Researcher: The target is the chi subunit of DNA polymerase III from Thiopseudomonas alkaliphila: MRVEFYVLPSQDNADRLRAACRLAVKAWRANWPTIIRCADEAEAETVNQLLWTFRSDCFIPHDLITENPQSPVLIASDHSLPNNQGLLISLHPTPYAEPNHFSRIIEIVNQAPNTLQQCRQNFVHYRKLQLNPQRVEL

The starting binder is a nanobody, numbered sequentially along its chain: EVQLVESGGGLVQAGESLRLSCAASGSDSAIKAGGWYRQPPGKQREGVAAIFSDGNTKYAESVKGRFAISKANAKNTVYLQMNSLRPEDTAVYYCKVQIGRTSYWGQGTQVTVSS

Co-folded model of the target and the binder:
Amino acid sequence: MRVEFYVLPSQDNADRLRAACRLAVKAWRANWPTIIRCADEAEAETVNQLLWTFRSDCFIPHDLITENPQSPVLIASDHSLPNNQGLLISLHPTPYAEPNHFSRIIEIVNQAPNTLQQCRQNFVHYRKLQLNPQRVEL
Amino acid sequence: EVQLVESGGGLVQAGESLRLSCAASGSDSAIKAGGWYRQPPGKQREGVAAIFSDGNTKYAESVKGRFAISKANAKNTVYLQMNSLRPEDTAVYYCKVQIGRTSYWGQGTQVTVSS
Repeated sequence: MRVEFYVLPSQDNADRLRAACRLAVKAWRANWPTIIRCADEAEAETVNQLLWTFRSDCFIPHDLITENPQSPVLIASDHSLPNNQGLLISLHPTPYAEPNHFSRIIEIVNQAPNTLQQCRQNFVHYRKLQLNPQRVEL
Repeated sequence: EVQLVESGGGLVQAGESLRLSCAASGSDSAIKAGGWYRQPPGKQREGVAAIFSDGNTKYAESVKGRFAISKANAKNTVYLQMNSLRPEDTAVYYCKVQIGRTSYWGQGTQVTVSS
């Protein structure tokens, strides 16, 4: 299992959401089951809508986990997540309780002070679980 | 309870046209977003066209200029006009509509384009 922290240069949360959408497209093209885990229901709705609109030439299939849990790209918040051995893209402030449900976890962070603080706490959490988290500057 | 009924698929020859329909029943609310996706044989489902409540449209690059999405708000129906069909357009076509905060998928309609 791989745990990575993708660090964006901006402080704008909209850039985190767009990065999550771009990663979901890449994962979908690679036939990886993908879950985008959002901070709350409002962010999940925003990401759900953004996946419709963020690219003019690609409309990947996606659903809220409550609508169609069989979708190749799922959007969730505080839901229990299936063990699909796929990709977890996290916008959520805390780690998912069962990281072993996934083969790869990507935490998307930026330069906003709150997000950096949450990133440090989450990094320590994964390290204590011996998952050897890595930073990737974007 | 919202239900989607898809129609208009079939077998056609290259260069011909088809019109797909997707009618939503069971809701008083207007379609916030409507779209068509397709799943070619042996491939993943992919987006084809979308239309939004403001009338703006988006298309996959492979279908621009050939396909036109529209909707009839009074009927809560989304249409896909498919012109100049090619064998690579062969797929099961699914509609997806968003009403309020909830999205619904159709059951799919087969489109087969022979050379």

Where is the site?

Modeller: It spans target helix residues, including W28, Q49, W52 and T53, and loop residues, including R55 through D63 and E67. Every structure here, and every gain, loss or tie, is computed rather than measured.

Researcher: The binder's G35, in CDR1, only grazes target W52. Would G35Y disrupt binding?

Modeller: Yes, predicted binding is severely disrupted. No reliable pose emerges, perhaps because a ring cannot fit where glycine sits.

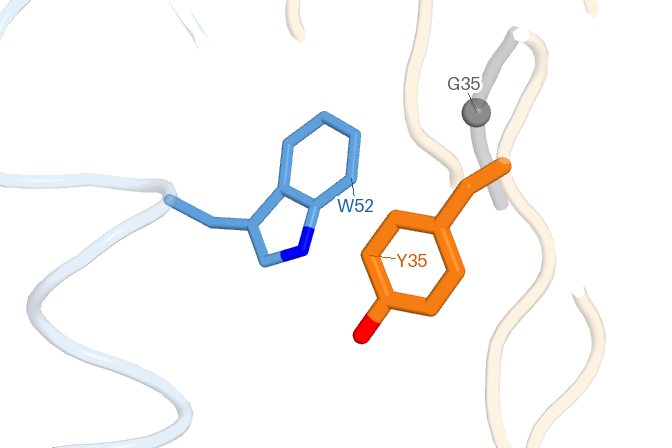
G35Y beside target W52, with the old side chain gray, the new one orange and target residues blue. Here and below, any dashes link polar atoms that lie close in one sampled model; the discussion ignores those that don't recur across predictions.

Researcher: Does binding survive the smaller swap G35D intact?

Modeller: No, it weakens sharply in the prediction, with no dependable pose. Burying a charge near target W52 is probably costly.

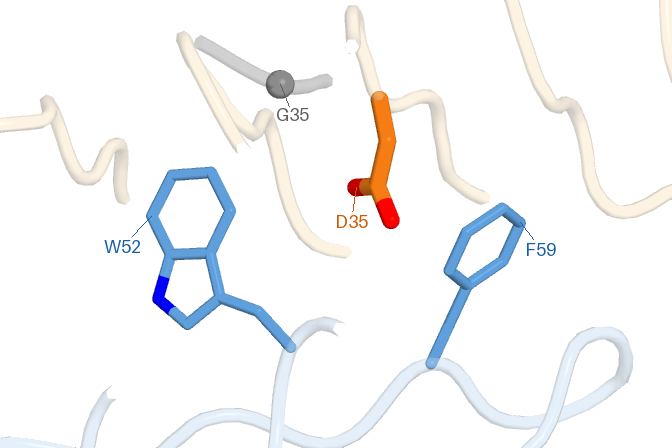
G35D with target W52 and F59.

Researcher: The binder's F52, in CDR2, rests against target W52 and T53. If F52N were the only difference from the running best, would binding remain the same?

Modeller: No, it is predicted to decrease. The placement becomes uncertain, and small, polar asparagine likely cannot replace the ring's broad contact.

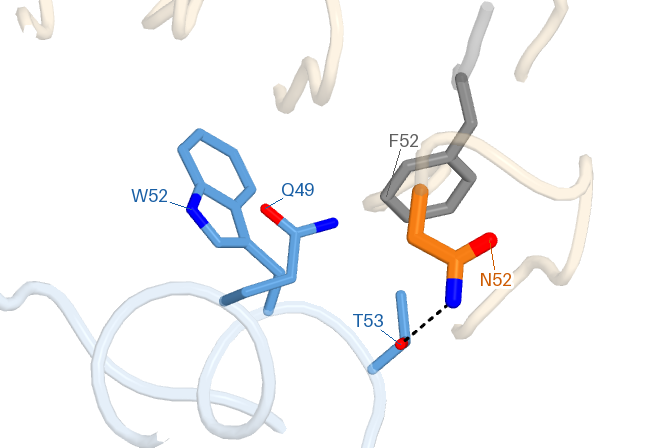
F52N with target Q49, W52 and T53.

Researcher: The binder's K96, in CDR3, lies against target W52 and hydrogen-bonds to the H62 backbone. Tighter or looser after K96D?

Modeller: Looser, as modelled, with no trustworthy pose. Aspartate lacks lysine's reach and donor group, and may repel nearby target D63.

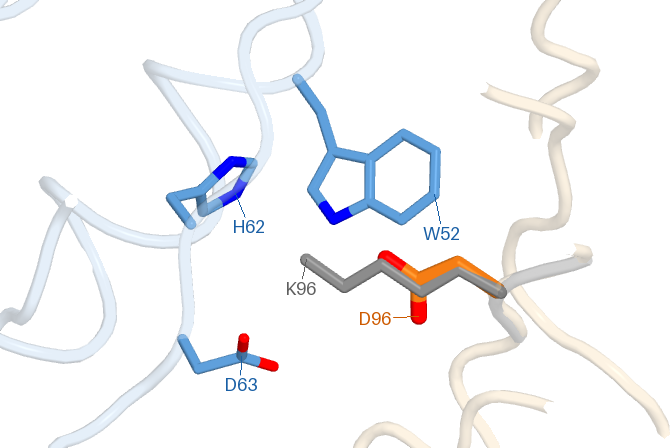
K96D laid onto the earlier design's pose, with target W52, H62 and D63.

Researcher: Back at the binder's G35, which skims target W52, determine whether binding rises after G35W.

Modeller: No, predicted binding falls steeply. No convincing pose appears, which fits the crowding suspected for tyrosine.

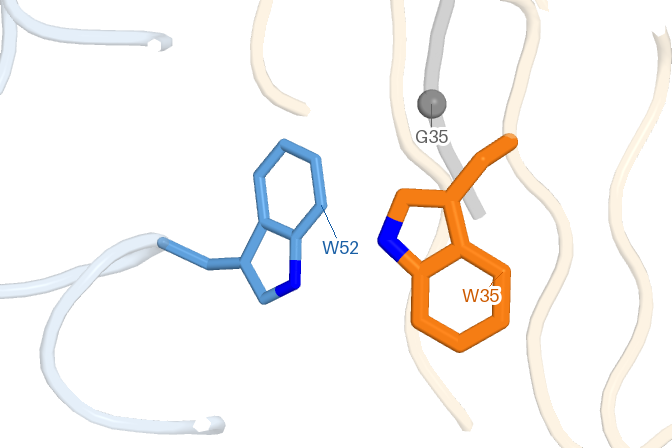
G35W with target W52.

Researcher: Would K96E, replacing the lysine that touches target W52 and H62, disrupt binding?

Modeller: Yes, the prediction shows disruption, and the pose is unresolved. Glutamate is longer than aspartate but presumably shares its charge problem.

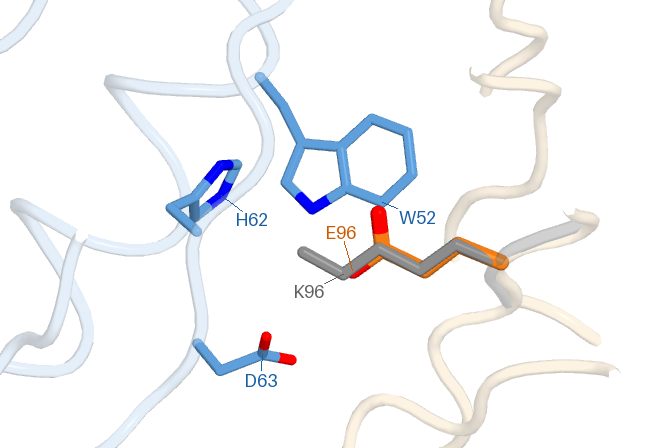
K96E laid onto the earlier design's pose, with target W52, H62 and D63.

Researcher: Does binding survive G35N intact, at the glycine beside target W52?

Modeller: No, modelled binding weakens, though less than with the other swaps there. The pose is again uncertain. Even a modest neutral side chain seems too much, so the running best keeps glycine.

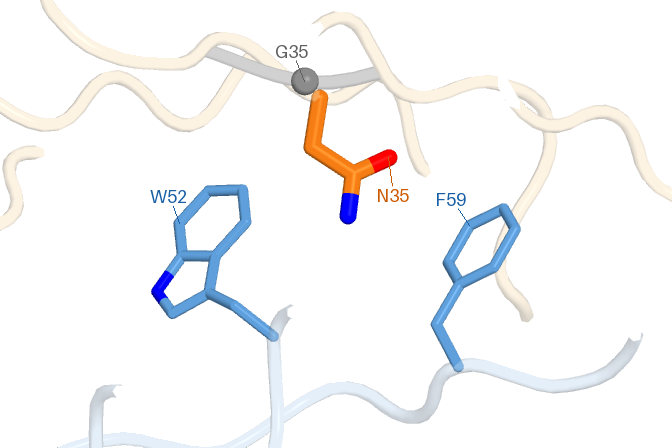
G35N with target W52 and F59.

Researcher: The binder's A50, in CDR2, also touches target W52. With A50N as the only change, would binding remain the same?

Modeller: No, it is expected to decrease, and no pose is credible. A larger, polar group probably suits this aromatic patch poorly.

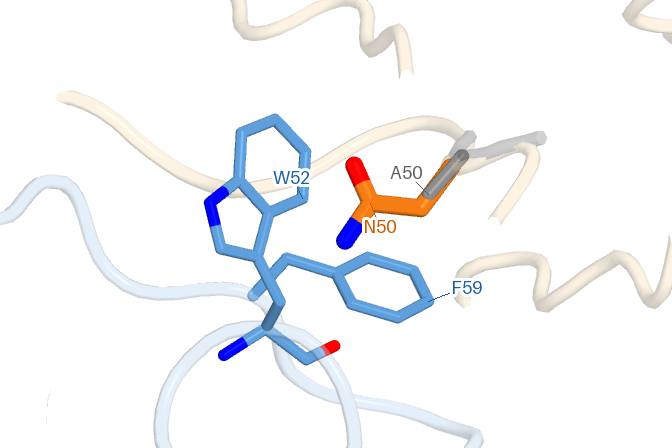
A50N laid onto the earlier design's pose, with target W52 and F59.

Researcher: The binder's T102, in CDR3, hardly reaches target E67. Tighter or looser after T102H?

Modeller: Tighter, by prediction, so this variant becomes the running best. Histidine hydrogen-bonds to E67, plausibly thanks to its longer reach. Elsewhere, binder K58 gains hydrogen bonds to the target backbone at T53 and R55, and binder Q98 bonds to Q49, while binder G47 loses its backbone bond with F59.

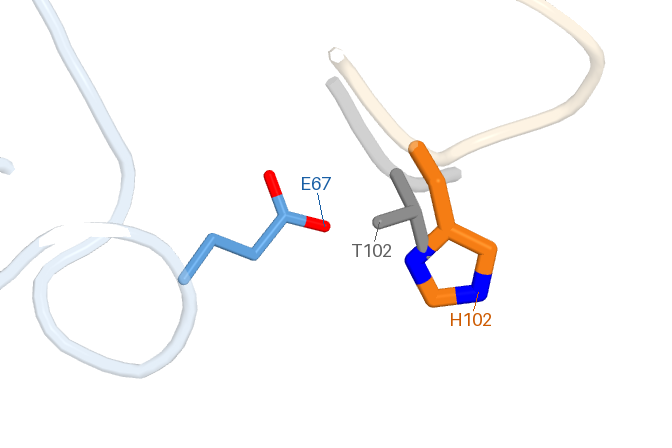
T102H with target E67.

Researcher: The binder's A33, in CDR1, sits against target W52. Determine whether binding rises after A33I.

Modeller: Yes, predicted binding rises greatly, and the swap is carried forward. Isoleucine touches the same tryptophan, likely covering it more fully with nonpolar surface. Binder K96 also gains a salt bridge to target D63, while binder K58 stops leaning on T53.

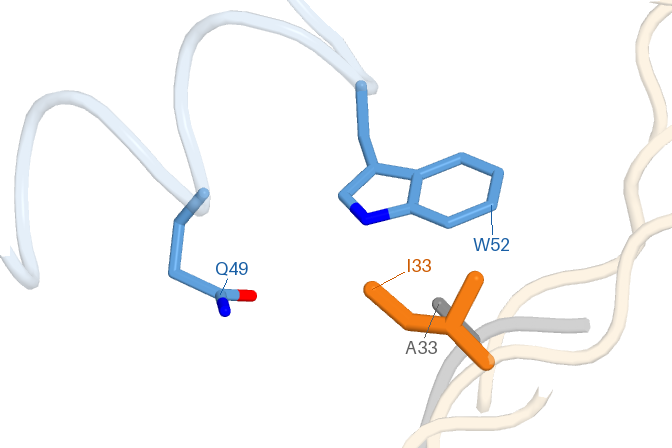
A33I with target Q49 and W52.

Researcher: So binder K96 now engages target W52, H62 and D63. Would K96Q disrupt binding?

Modeller: Yes, badly, according to the prediction, and no reliable pose remains. Glutamine can donate hydrogen bonds but cannot form a salt bridge, so merely avoiding negative charge seems insufficient.

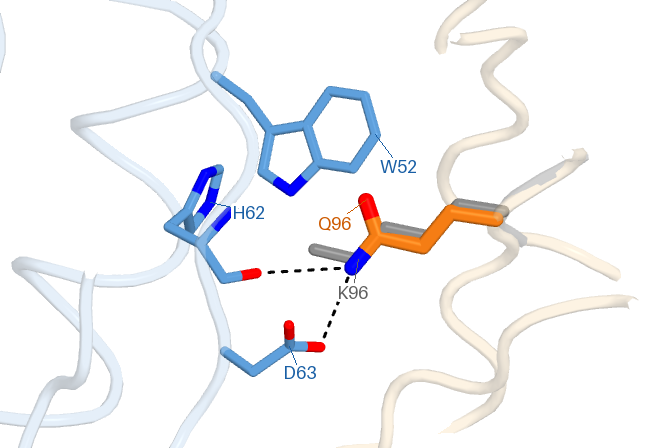
K96Q with target W52, H62 and D63.

Researcher: The binder's S103, in CDR3, hydrogen-bonds to target E67 through its own backbone. Does binding survive S103T intact?

Modeller: No, computed binding weakens. Threonine keeps that bond and adds a side-chain bond to E67, so the contacts don't explain the drop.

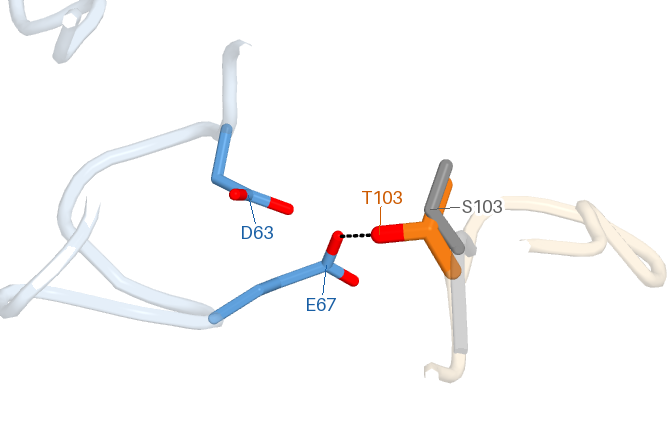
S103T with target D63 and E67.

Researcher: Binder F52 lies on target W52 and T53. If F52Y were the only difference from the running best, would binding remain the same?

Modeller: No, it is predicted to decrease. Tyrosine keeps both contacts and hydrogen-bonds to the target's W52 backbone. That bond may not repay the cost of stripping water from the hydroxyl.

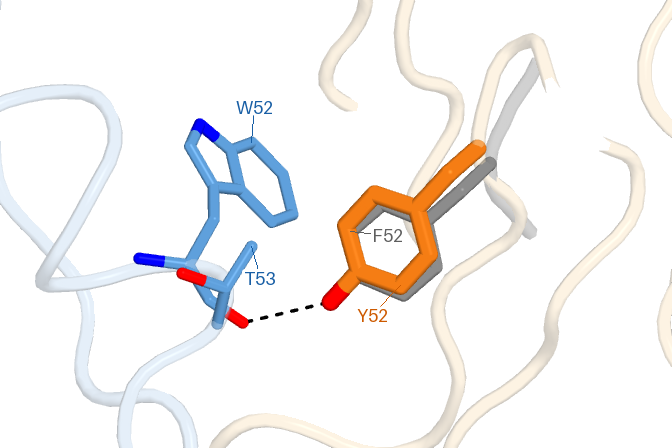
F52Y with target W52 and T53.

Researcher: The binder's K58, in CDR2, now touches target S56 and F59 and hydrogen-bonds to the backbone of W52, R55 and C58. Tighter or looser after K58I?

Modeller: Neither, really, in the prediction, so lysine stays. Isoleucine retains only the F59 contact, while binder Y37 gains a hydrogen bond to the target's I60 backbone. The lysine's bonds appear dispensable.

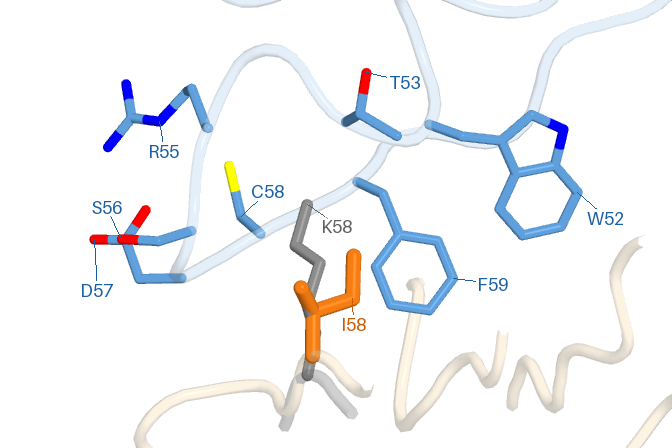
K58I with target W52, T53 and R55 through F59.

Researcher: At that same lysine, determine whether binding rises after K58L.

Modeller: No, modelled binding stays about flat, and the running best stands. Leucine touches target S56 and F59 without hydrogen bonds, suggesting that nonpolar contact is enough here.

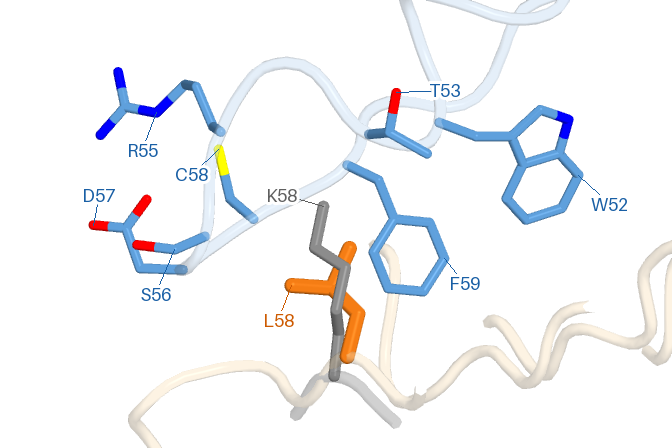
K58L with target W52, T53 and R55 through F59.

Researcher: Binder S103 still has its backbone bond to target E67. Would S103Q disrupt binding?

Modeller: No, it enhances predicted binding and joins the running best. Glutamine keeps that bond and both touches and hydrogen-bonds to target W52, which serine and threonine are probably too short to reach. Binder Y37 also bonds to the target's I60 backbone.

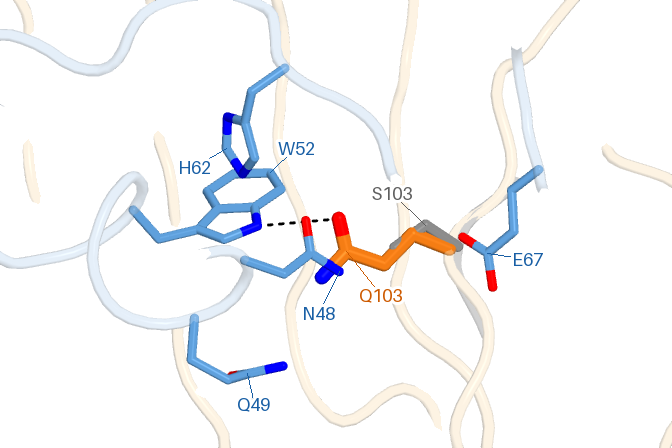
S103Q with target N48, Q49, W52, H62 and E67.

Researcher: Binder K96 still meets target W52, H62 and D63. Does binding survive K96T intact?

Modeller: No, it is predicted to weaken drastically, with no dependable pose. Threonine is short and uncharged, and every swap tried here points to a need for lysine's reach and positive charge.

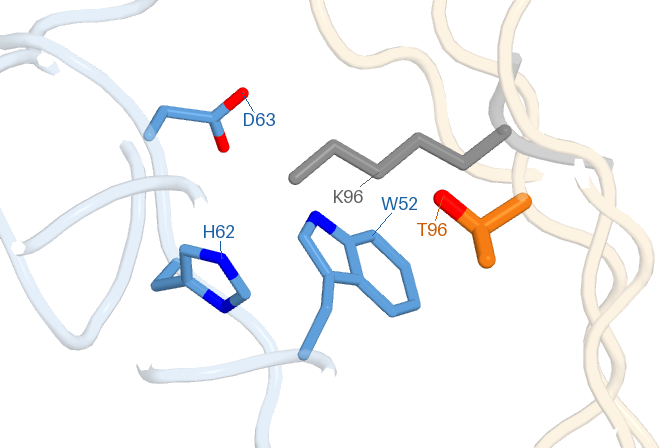
K96T with target W52, H62 and D63.

Researcher: With Q103 in place, binder F52 still rests on target W52 and T53. Would binding remain the same after F52Y now?

Modeller: No, the predicted decrease is large this time. Tyrosine again bonds to the target's W52 backbone and touches T53, but no longer packs against W52, and binder Q98 loses its bond to Q49. Accommodating the hydroxyl may pull the ring out of position.

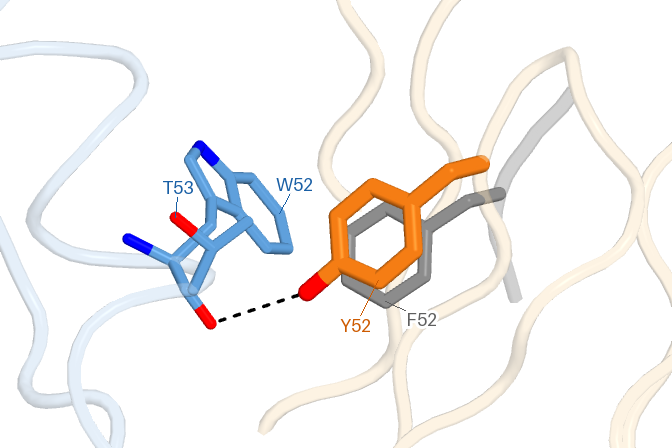
F52Y in the Q103 background, with target W52 and T53.

Researcher: Which design is best overall?

Modeller: The one carrying A33I+T102H+S103Q, predicted to bind far better than the start and with a confidently modelled interface: EVQLVESGGGLVQAGESLRLSCAASGSDSAIKIGGWYRQPPGKQREGVAAIFSDGNTKYAESVKGRFAISKANAKNTVYLQMNSLRPEDTAVYYCKVQIGRHQYWGQGTQVTVSS

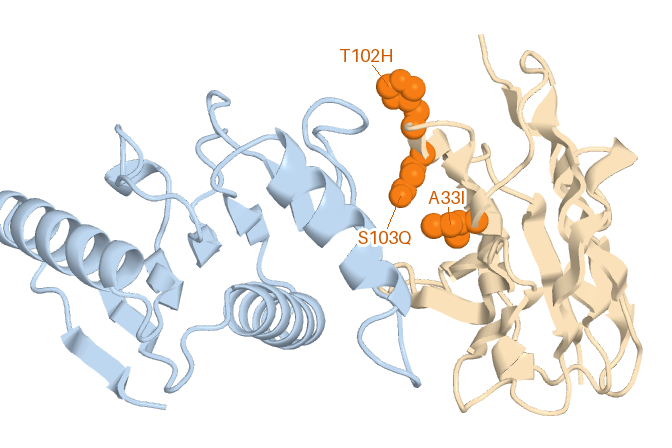
The whole final complex, with the target pale blue, the binder pale orange and side chains that differ from the start as orange spheres.

Researcher: What does this target want from a binder?

Modeller: The predictions favor enclosing target W52. On the binder, that means branched, nonpolar I33, aromatic F52, small A50 and no side chain at G35, with Q103 long enough to add a hydrogen bond. They also favor long, positive K96, which lies along that tryptophan and reaches the target's H62 backbone and D63, and a hydrogen-bonding H102 facing E67.

Binder Y37, Q44, E46 and W105 supply framework contacts and Q98 bonds to target Q49, but no swap tests them. Binder position 58, against target F59, accepts lysine, isoleucine or leucine about equally.

The predictions argue against bulk or polarity at binder position 35, asparagine at 50, asparagine or tyrosine at 52, giving up the lysine at 96, and threonine at 103. An extra hydrogen bond is not enough on its own, since F52Y and S103T each add one yet lower predicted binding.